# An antibody Fv against a DUF982 domain-containing protein

Target, from the Rhizobium/Agrobacterium group: MTEIIRINLRTRWEDPVRVIAADERIDTIVGPGDALAFLVTRWRGLKGPSYKIARKSCQDALRGHVGTALSRAHFITACLDADILE

Starting heavy and light variable domains: VH: EVQLQQSGTVLARPGTSVKMSCKASGYTFTRYSIHWVKQRPGQGLEWIGSIYPRSGRTNYKQKFKGKAKLTAVTSASTAYMEVNSLTNEDSAVYYCTRLGPDEQSPYWGQGTLVTVSA VL: DIQMTQTTSSLSASLGDRVTIGCRASQDIFTILNWYQQKPDGAVRLLIYYSNNLQSGVPSRFSGSGSGTHFSLTISNLEQEDIGTYFCHQRVQYSITFGSGTKLEIK

Co-folded model of the target and the binder:
């Protein structure tokens, strides 16, 4: 029996997360899709445990496997450890 | 081998300031935040604040804003904390650390004992 | 700030015992809770990160559980080297807070 996995790339957090990008611009990350894109393509910190957990958490939130609030908390913690949270 | 070497014991009078150091070695100093933690005798650990050496960005626990000042000199791989207007409540051991869940081996300095007495 | 509460300030236990140390957060911190051990000489090491992940090099007799606001650290088969003070710690915001600590002594 194959489960249908639904992905909603427009899924949003109640509050966005503001981060400092590599060029010192402030990026506004509005949900787990934005967060995953940032983690994959624009991440300049170490890829330690908090990064890996945030990446998986955001993927799982897009698939509906975890709550979006959890993905936001994991992303914030990764950003805190990388010192890029505004 | 990663080391955080802290400056020695300080005996200070009330109303003065103390500046203590935390010299890092064995890793790229600018890539990790340095956190400062206070521990009074027989008490728990209390976070003071952090500094990210590359940018100089600091974050402080509210009660320590204006009381502690964190700086870093990247060319010397050294972080500093200055505590002003000393009182008996400031007598404690102060630790510097690479604190955080992303540290494969979080490293703590040996602590700096500060004793404030009249 | 998020308050971290450890209601038990000290525990006495015998070698080989199973002990459980609790920690409570004043608000939901999900699973983002770490456990630290401070040895009598002051040395501190990380034991558990994100509630239940064992840090490399830490004996498997240590384990953690919990989410939301209630967390526990369990030490099975207590050994002499486990003497020390155990702190919980949250990192869901820049302002880091620790629990008051639970001192573990051997009878």
């Amino acid at each position: 029996m194959t489960e249908i996995i639904r992905i909603n790339l427009r899924t949003r957090w109640e509050d966005p997360v503001r981060v400092i990008a590599a060029d010192e611009r402030i990026d506004t990350i509005v949900g787990p899709g934005d967060a995953l894109a940032f983690l994959v393509t624009r991440w300049r910190g170490l890829k330690g445990p908090s990064y890996k957990i945030a990446r998986k958490s955001c993927q799982d939130a897009l698939r509906g496997h975890v709550g979006t609030a959890l993905s936001r908390a994991h992303f914030i913690t990764a950003c805190l450890d990388a010192d890029i949270l505004e | 081998e990663v080391q955080l070497q802290q400056s020695g014991t300080v005996l200070a009078r009330p109303g003065t300031s103390v500046k203590m150091s935390c010299k890092a070695s064995g890793y790229t100093f600018t890539r990790y935040s340095i956190h400062w933690v206070k521990q009074r005798p027989g008490q728990g650990l209390e976070w003071i604040g952090s500094i990210y050496p590359r940018s100089g960005r600091t974050n402080y626990k509210q009660k320590f804003k204006g009381k502690a000042k964190l700086t870093a000199v990247t060319s010397a791989s050294t972080a500093y904390m200055e505590v002003n207007s000393l009182t008996n409540e400031d007598s404690a051991v102060y630790y510097c650390t690479r604190l955080g869940p992303d540290e494969q081996s979080p490293y703590w300095g040996q602590g700096t004992l500060v004793t404030v007495s009249a | 700030d998020i308050q971290m509460t450890q209601t038990t300030s000290s525990l006495s236990a015998s070698l080989g015992d199973r002990v459980t140390i609790g920690c409570r957060a004043s608000q939901d911190i999900f699973t983002i809770l770490n456990w630290y051990q401070q040895k009598p000489d002051g040395a501190v090491r990380l034991l558990i990160y994100y509630s239940n992940n064992l840090q490399s090099g830490v004996p498997s007799r240590f384990s953690g559980s919990g989410s939301g606001t209630h967390f526990s650290l369990t030490i099975s088969n207590l050994e002499q080297e486990d003497i020390g003070t155990y702190f919980c710690h949250q990192r869901v915001q820049y302002s880091i807070t620790f629990g008051s600590g639970t001192k573990l002594e051997i009878k």

The target site comprised helical residues from Pro49 to Asp81, strand residue Ile20, and loop stretches Leu46 to Gly48 and Asp83 to Glu86. The light chain mainly covered the helices and the heavy chain the loops. Numbering is sequential along each chain, not by an antibody scheme.

All structures and outcomes here were computed, and real binding may differ. Each variant was built on, and compared with, the best design so far.

## CDR-H3, CDR-L1 and neighbouring loops

The first variant changed heavy proline 101 to valine and light threonine 31 to asparagine. Predicted verdict: an improved binder. Light Asn31 hydrogen-bonded to target His74, which threonine had only grazed, perhaps because the amide reached farther. Heavy Val101 stayed peripheral, while heavy Asp102 lost its hydrogen bonding to target Ser50 but escaped the like charge of target Asp81. Both changes were kept.

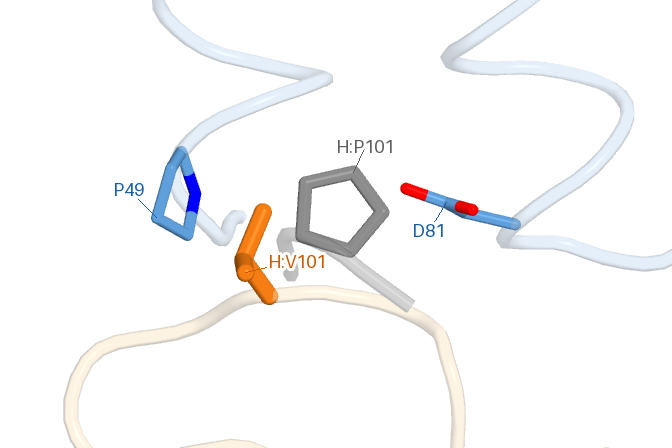
Heavy proline 101 to valine near target Pro49 and Asp81, with the old side chain gray, the new orange and target residues blue. The close-ups each come from a single predicted structure, whose polar contacts are dashed; some don't hold up in repeat predictions, and the text doesn't count them.

Given light phenylalanine 30 to leucine and light tyrosine 94 to isoleucine, the binder was expected to bind far worse. The phenyl ring had covered target Ala69, Leu70 and Ala73, whereas leucine reached only Leu70. Light Ile94 still met target Leu80 and Leu85 but lacked tyrosine's hydrogen bond to the Leu85 backbone. Either loss could have mattered.

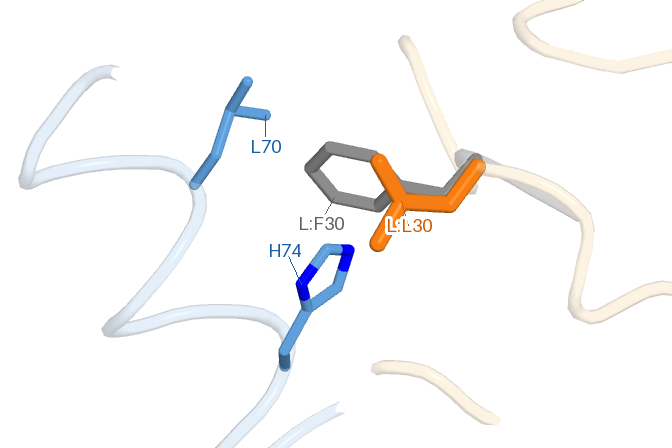
Light phenylalanine 30 to leucine near target Leu70 and His74, with the old binder overlaid on the new pose.

Heavy tyrosine 52 to asparagine was examined with light phenylalanine 30 to tyrosine. Predicted binding was enhanced. Heavy Asn52 kept the contact with target Asp83 and added a hydrogen bond, as suits an amide beside a carboxylate. Light Tyr30 covered the same patch as phenylalanine. Both changes were carried forward.

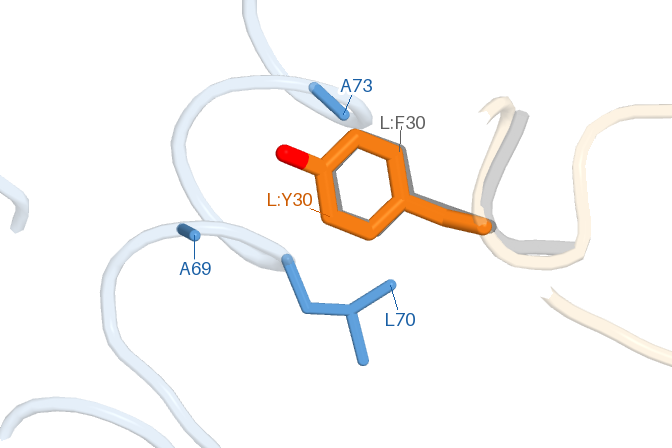
Light phenylalanine 30 to tyrosine beside target Ala69, Leu70 and Ala73.

## CDR-H2 and CDR-L2

For heavy asparagine 59 to aspartate with light tyrosine 50 to glycine, the prediction in brief was far worse. Heavy Asn59 had hydrogen-bonded to target Asp83; aspartate, possibly repelled, made no lasting contact. Light Tyr50 had rested against target Ile53 and His74, while glycine merely brushed Ile53. Heavy Arg57 also lost its bond to the target Asp83 backbone.

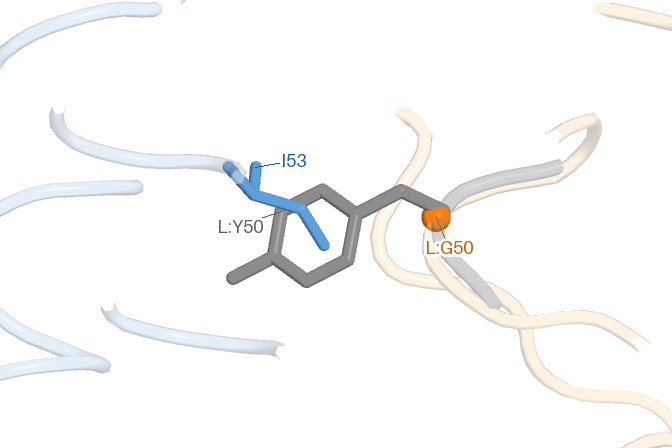
Light tyrosine 50 to glycine near target Ile53, with the old binder superimposed on the new pose.

## CDR-L3 and the surrounding loops

With light tyrosine 30 to phenylalanine and light arginine 91 to glycine, computed binding decreased sharply. The ring contacts at light 30 were unchanged. Light Arg91, however, had lain against target Leu80, hydrogen-bonded to that residue's backbone and formed a salt bridge with target Asp81, while its own backbone bonded to target Thr77. Glycine kept only glancing contacts, the likelier cause.

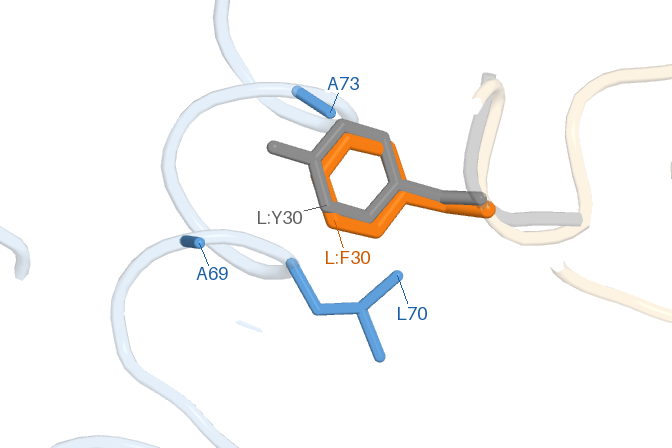
Light tyrosine 30 to phenylalanine beside target Ala69, Leu70 and Ala73.

Another variant changed heavy arginine 31 to proline and light arginine 91 to glutamine. Predicted verdict: a greatly impaired binder. Heavy Pro31 gave up arginine's contact with target Leu46. Light Gln91, polar but shorter and uncharged, only skimmed target Thr77, Leu80 and Asp81, suggesting that polarity alone was insufficient.

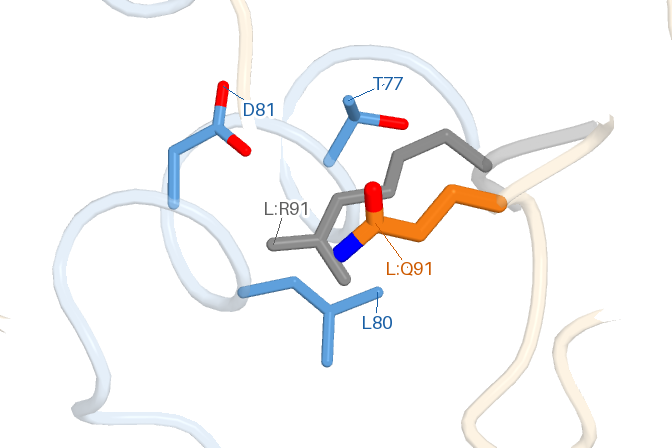
Light arginine 91 to glutamine near target Thr77, Leu80 and Asp81.

Given heavy glycine 100 to tyrosine and light tyrosine 30 to phenylalanine, the binder was expected to bind better. Where glycine had made no lasting contact, heavy Tyr100 settled against target Leu46, Gly48 and Asp81 and hydrogen-bonded to the Gly48 backbone. That plausibly outweighed the contacts lost from heavy Arg31 to target Leu46 and from heavy Val101 and Asp102 to target Pro49. Light Phe30 covered its usual patch. Both changes were kept.

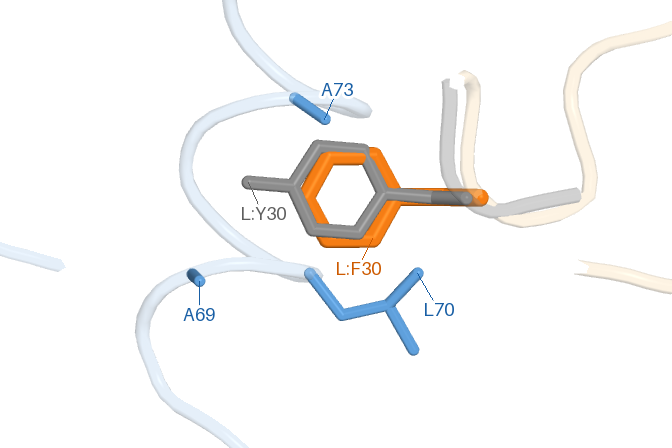
Light tyrosine 30 to phenylalanine against target Ala69, Leu70 and Ala73.

Heavy serine 55 to valine was examined with light arginine 91 to histidine. Predicted binding was diminished. Heavy Val55 lost serine's faint contact with target Asp83. Light His91 still leaned on target Leu80 but, being shorter and mostly neutral, lacked the salt bridge and hydrogen bonds. Heavy Arg57 also released the target Leu85 backbone.

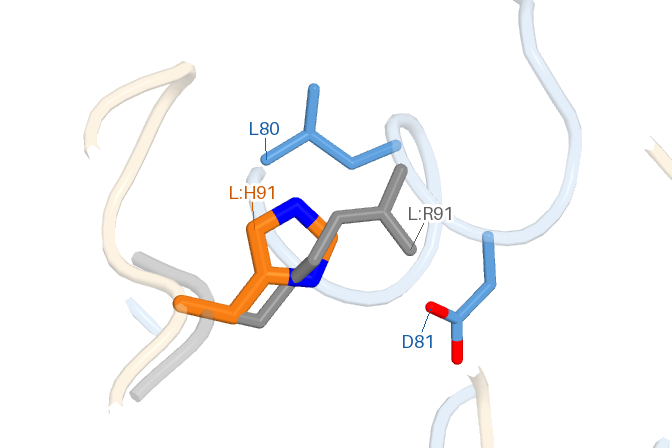
Light arginine 91 to histidine near target Leu80 and Asp81.

Heavy arginine 31 to lysine with light arginine 91 to histidine was, in short, predicted to be much worse. Heavy Lys31 lost a marginal contact with target Leu46. Light His91 retained the target Thr77 bond and Leu80 contact, but again no salt bridge. The contacts did not explain why this variant fell further than the previous one.

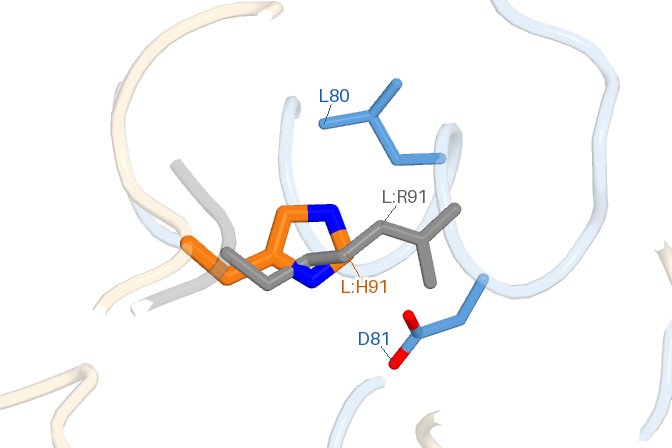
Light arginine 91 to histidine beside target Leu80 and Asp81.

With light phenylalanine 30 to valine and light arginine 91 to asparagine, computed binding decreased steeply. The complex could not be modelled reliably, so the new contacts were unknown. Shrinking both side chains may have removed too much support along the target surface from Ala69 to Asp81.

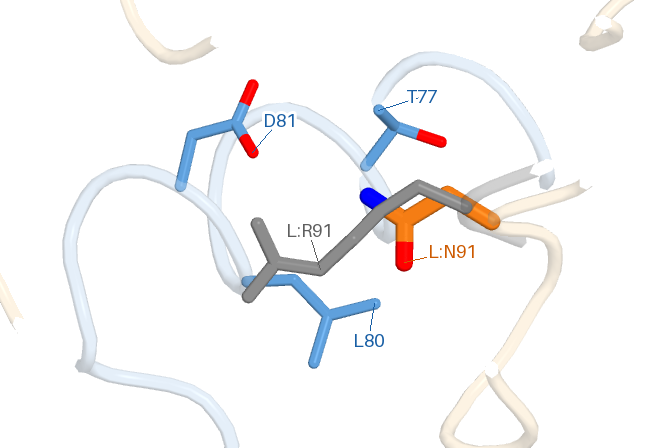
Light arginine 91 to asparagine, drawn with target Thr77, Leu80 and Asp81.

The next variant changed light tyrosine 49 to histidine and light arginine 91 to alanine. Predicted verdict: a severely impaired binder. In the framework, light His49 preserved the ring contact with target Pro49. Light Ala91 only grazed target Thr77 and Leu80, and heavy Tyr100 lost its Leu46 contact and Gly48 bond on the target, hinting that the arginine helped seat both chains.

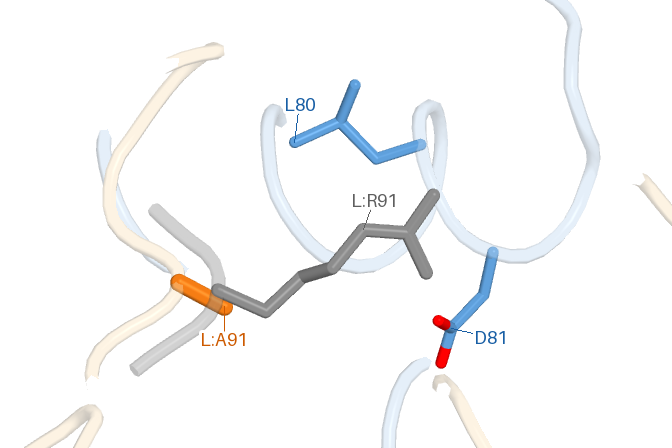
Light arginine 91 to alanine near target Leu80 and Asp81.

## CDR-H2 and other contact positions

Given heavy arginine 31 to tyrosine and heavy arginine 57 to lysine, the binder was expected to bind worse. Heavy Tyr31 lost only a slight touch on target Leu46. Heavy Arg57 had formed a salt bridge with target Asp83 and hydrogen-bonded to the Asp83 and Leu85 backbones, whereas lysine just brushed Leu85. The branched guanidinium group apparently offered more than charge.

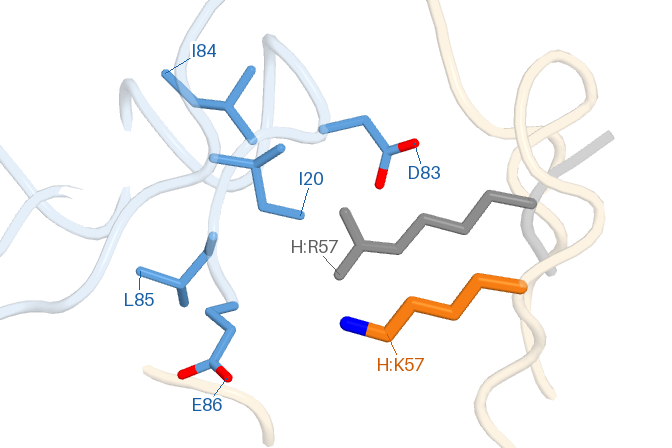
Heavy arginine 57 to lysine near target Ile20, Asp83, Leu85 and Glu86.

Heavy asparagine 52 to phenylalanine was examined with heavy valine 101 to proline. Predicted binding was essentially unaffected. Heavy Phe52 traded the target Asp83 hydrogen bond for added contact with target Ala82, and heavy Ser55 bonded to Asp83 instead. Heavy 101 stayed peripheral. Heavy Tyr100 and light Asn31 lost their hydrogen bonds, while heavy Arg31 regained target Leu46 and the light Phe30 backbone bonded to target His74. Gains and losses seemed to cancel, and neither change was kept.

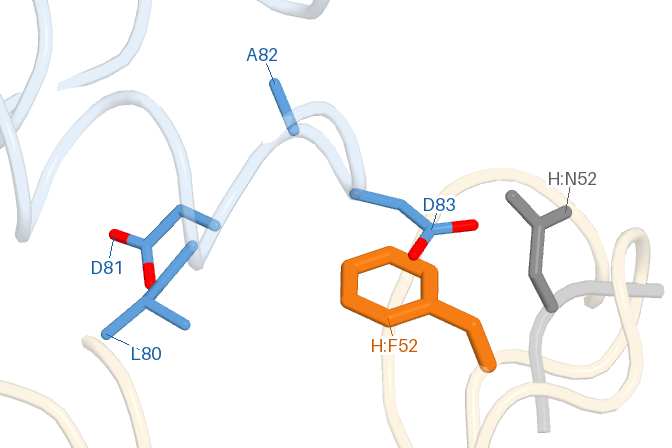
Heavy asparagine 52 to phenylalanine near target Ala82 and Asp83.

For heavy arginine 57 to isoleucine with light arginine 91 to tryptophan, the forecast in brief was far worse. Heavy Ile57 no longer engaged the target. Light Trp91 retained the target Thr77 bond and Leu80 contact but could not pair with Asp81. Both salt bridges were gone, the binder sat differently, and heavy Tyr100 lost its bond to target Gly48.

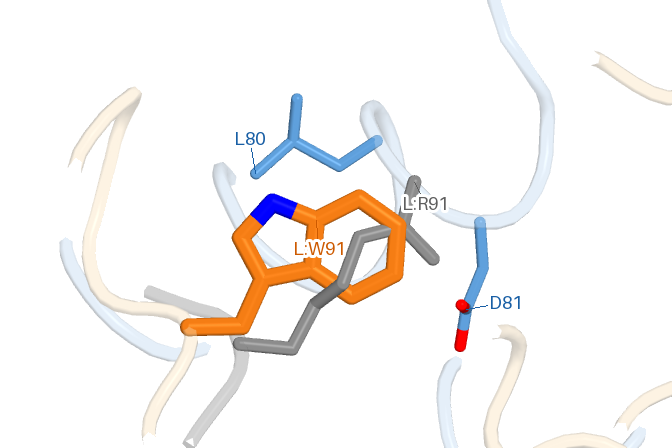
Light arginine 91 to tryptophan near target Leu80 and Asp81.

With heavy asparagine 59 to aspartate and light tyrosine 49 to lysine, computed binding decreased greatly. Light Lys49 abandoned target Pro49, where the ring had rested. Heavy Asp59 lost a faint contact with target Asp83, and heavy Arg57 lost its salt bridge there, perhaps diverted by the added acid. New hydrogen bonds from heavy Ser33 to target Asp83 and from heavy Arg57 to the target Glu86 backbone evidently did not compensate.

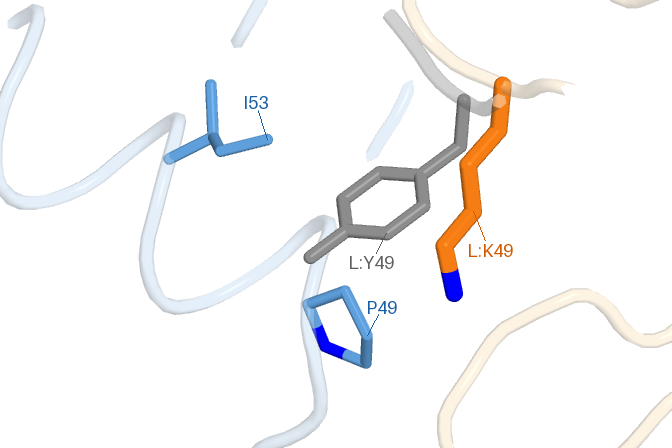
Light tyrosine 49 to lysine near target Pro49 and Ile53.

## The complete interface

The best design overall came from the seventh variant and differed from the start by heavy Asn52, Tyr100 and Val101 and light Asn31. It was predicted to bind far better than the start, with a confidently modelled interface.

Final sequences: VH: EVQLQQSGTVLARPGTSVKMSCKASGYTFTRYSIHWVKQRPGQGLEWIGSINPRSGRTNYKQKFKGKAKLTAVTSASTAYMEVNSLTNEDSAVYYCTRLYVDEQSPYWGQGTLVTVSA VL: DIQMTQTTSSLSASLGDRVTIGCRASQDIFNILNWYQQKPDGAVRLLIYYSNNLQSGVPSRFSGSGSGTHFSLTISNLEQEDIGTYFCHQRVQYSITFGSGTKLEIK

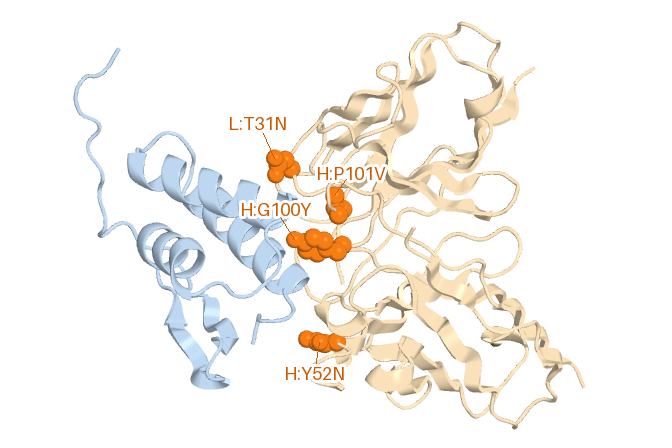
The final complex, with the target pale blue, the binder pale orange and side chains that differ from the start as orange spheres.

## What this target wants

Changes always came in pairs, so individual roles remain inferences. The predictions favored an arginine at each of two target acids: light 91 for Asp81 and heavy 57 for Asp83, each also bonding to nearby target backbone. Every variant replacing either fared worse.

They also favored aromatic rings around those anchors: phenylalanine or tyrosine at light 30 over target Ala69, Leu70 and Ala73, light Tyr49 on Pro49, light Tyr50 by Ile53 and His74, light Tyr94 on Leu80 and Leu85, and heavy Tyr100 by Leu46 and Gly48. Asparagine suited light 31 at target His74 and heavy 52 at target Asp83, although heavy 52 and 101 appeared tolerant.

The predictions argued against replacing either arginine, swapping the light-chain rings for small, aliphatic or charged side chains, and placing an acid at heavy 59 beside target Asp83.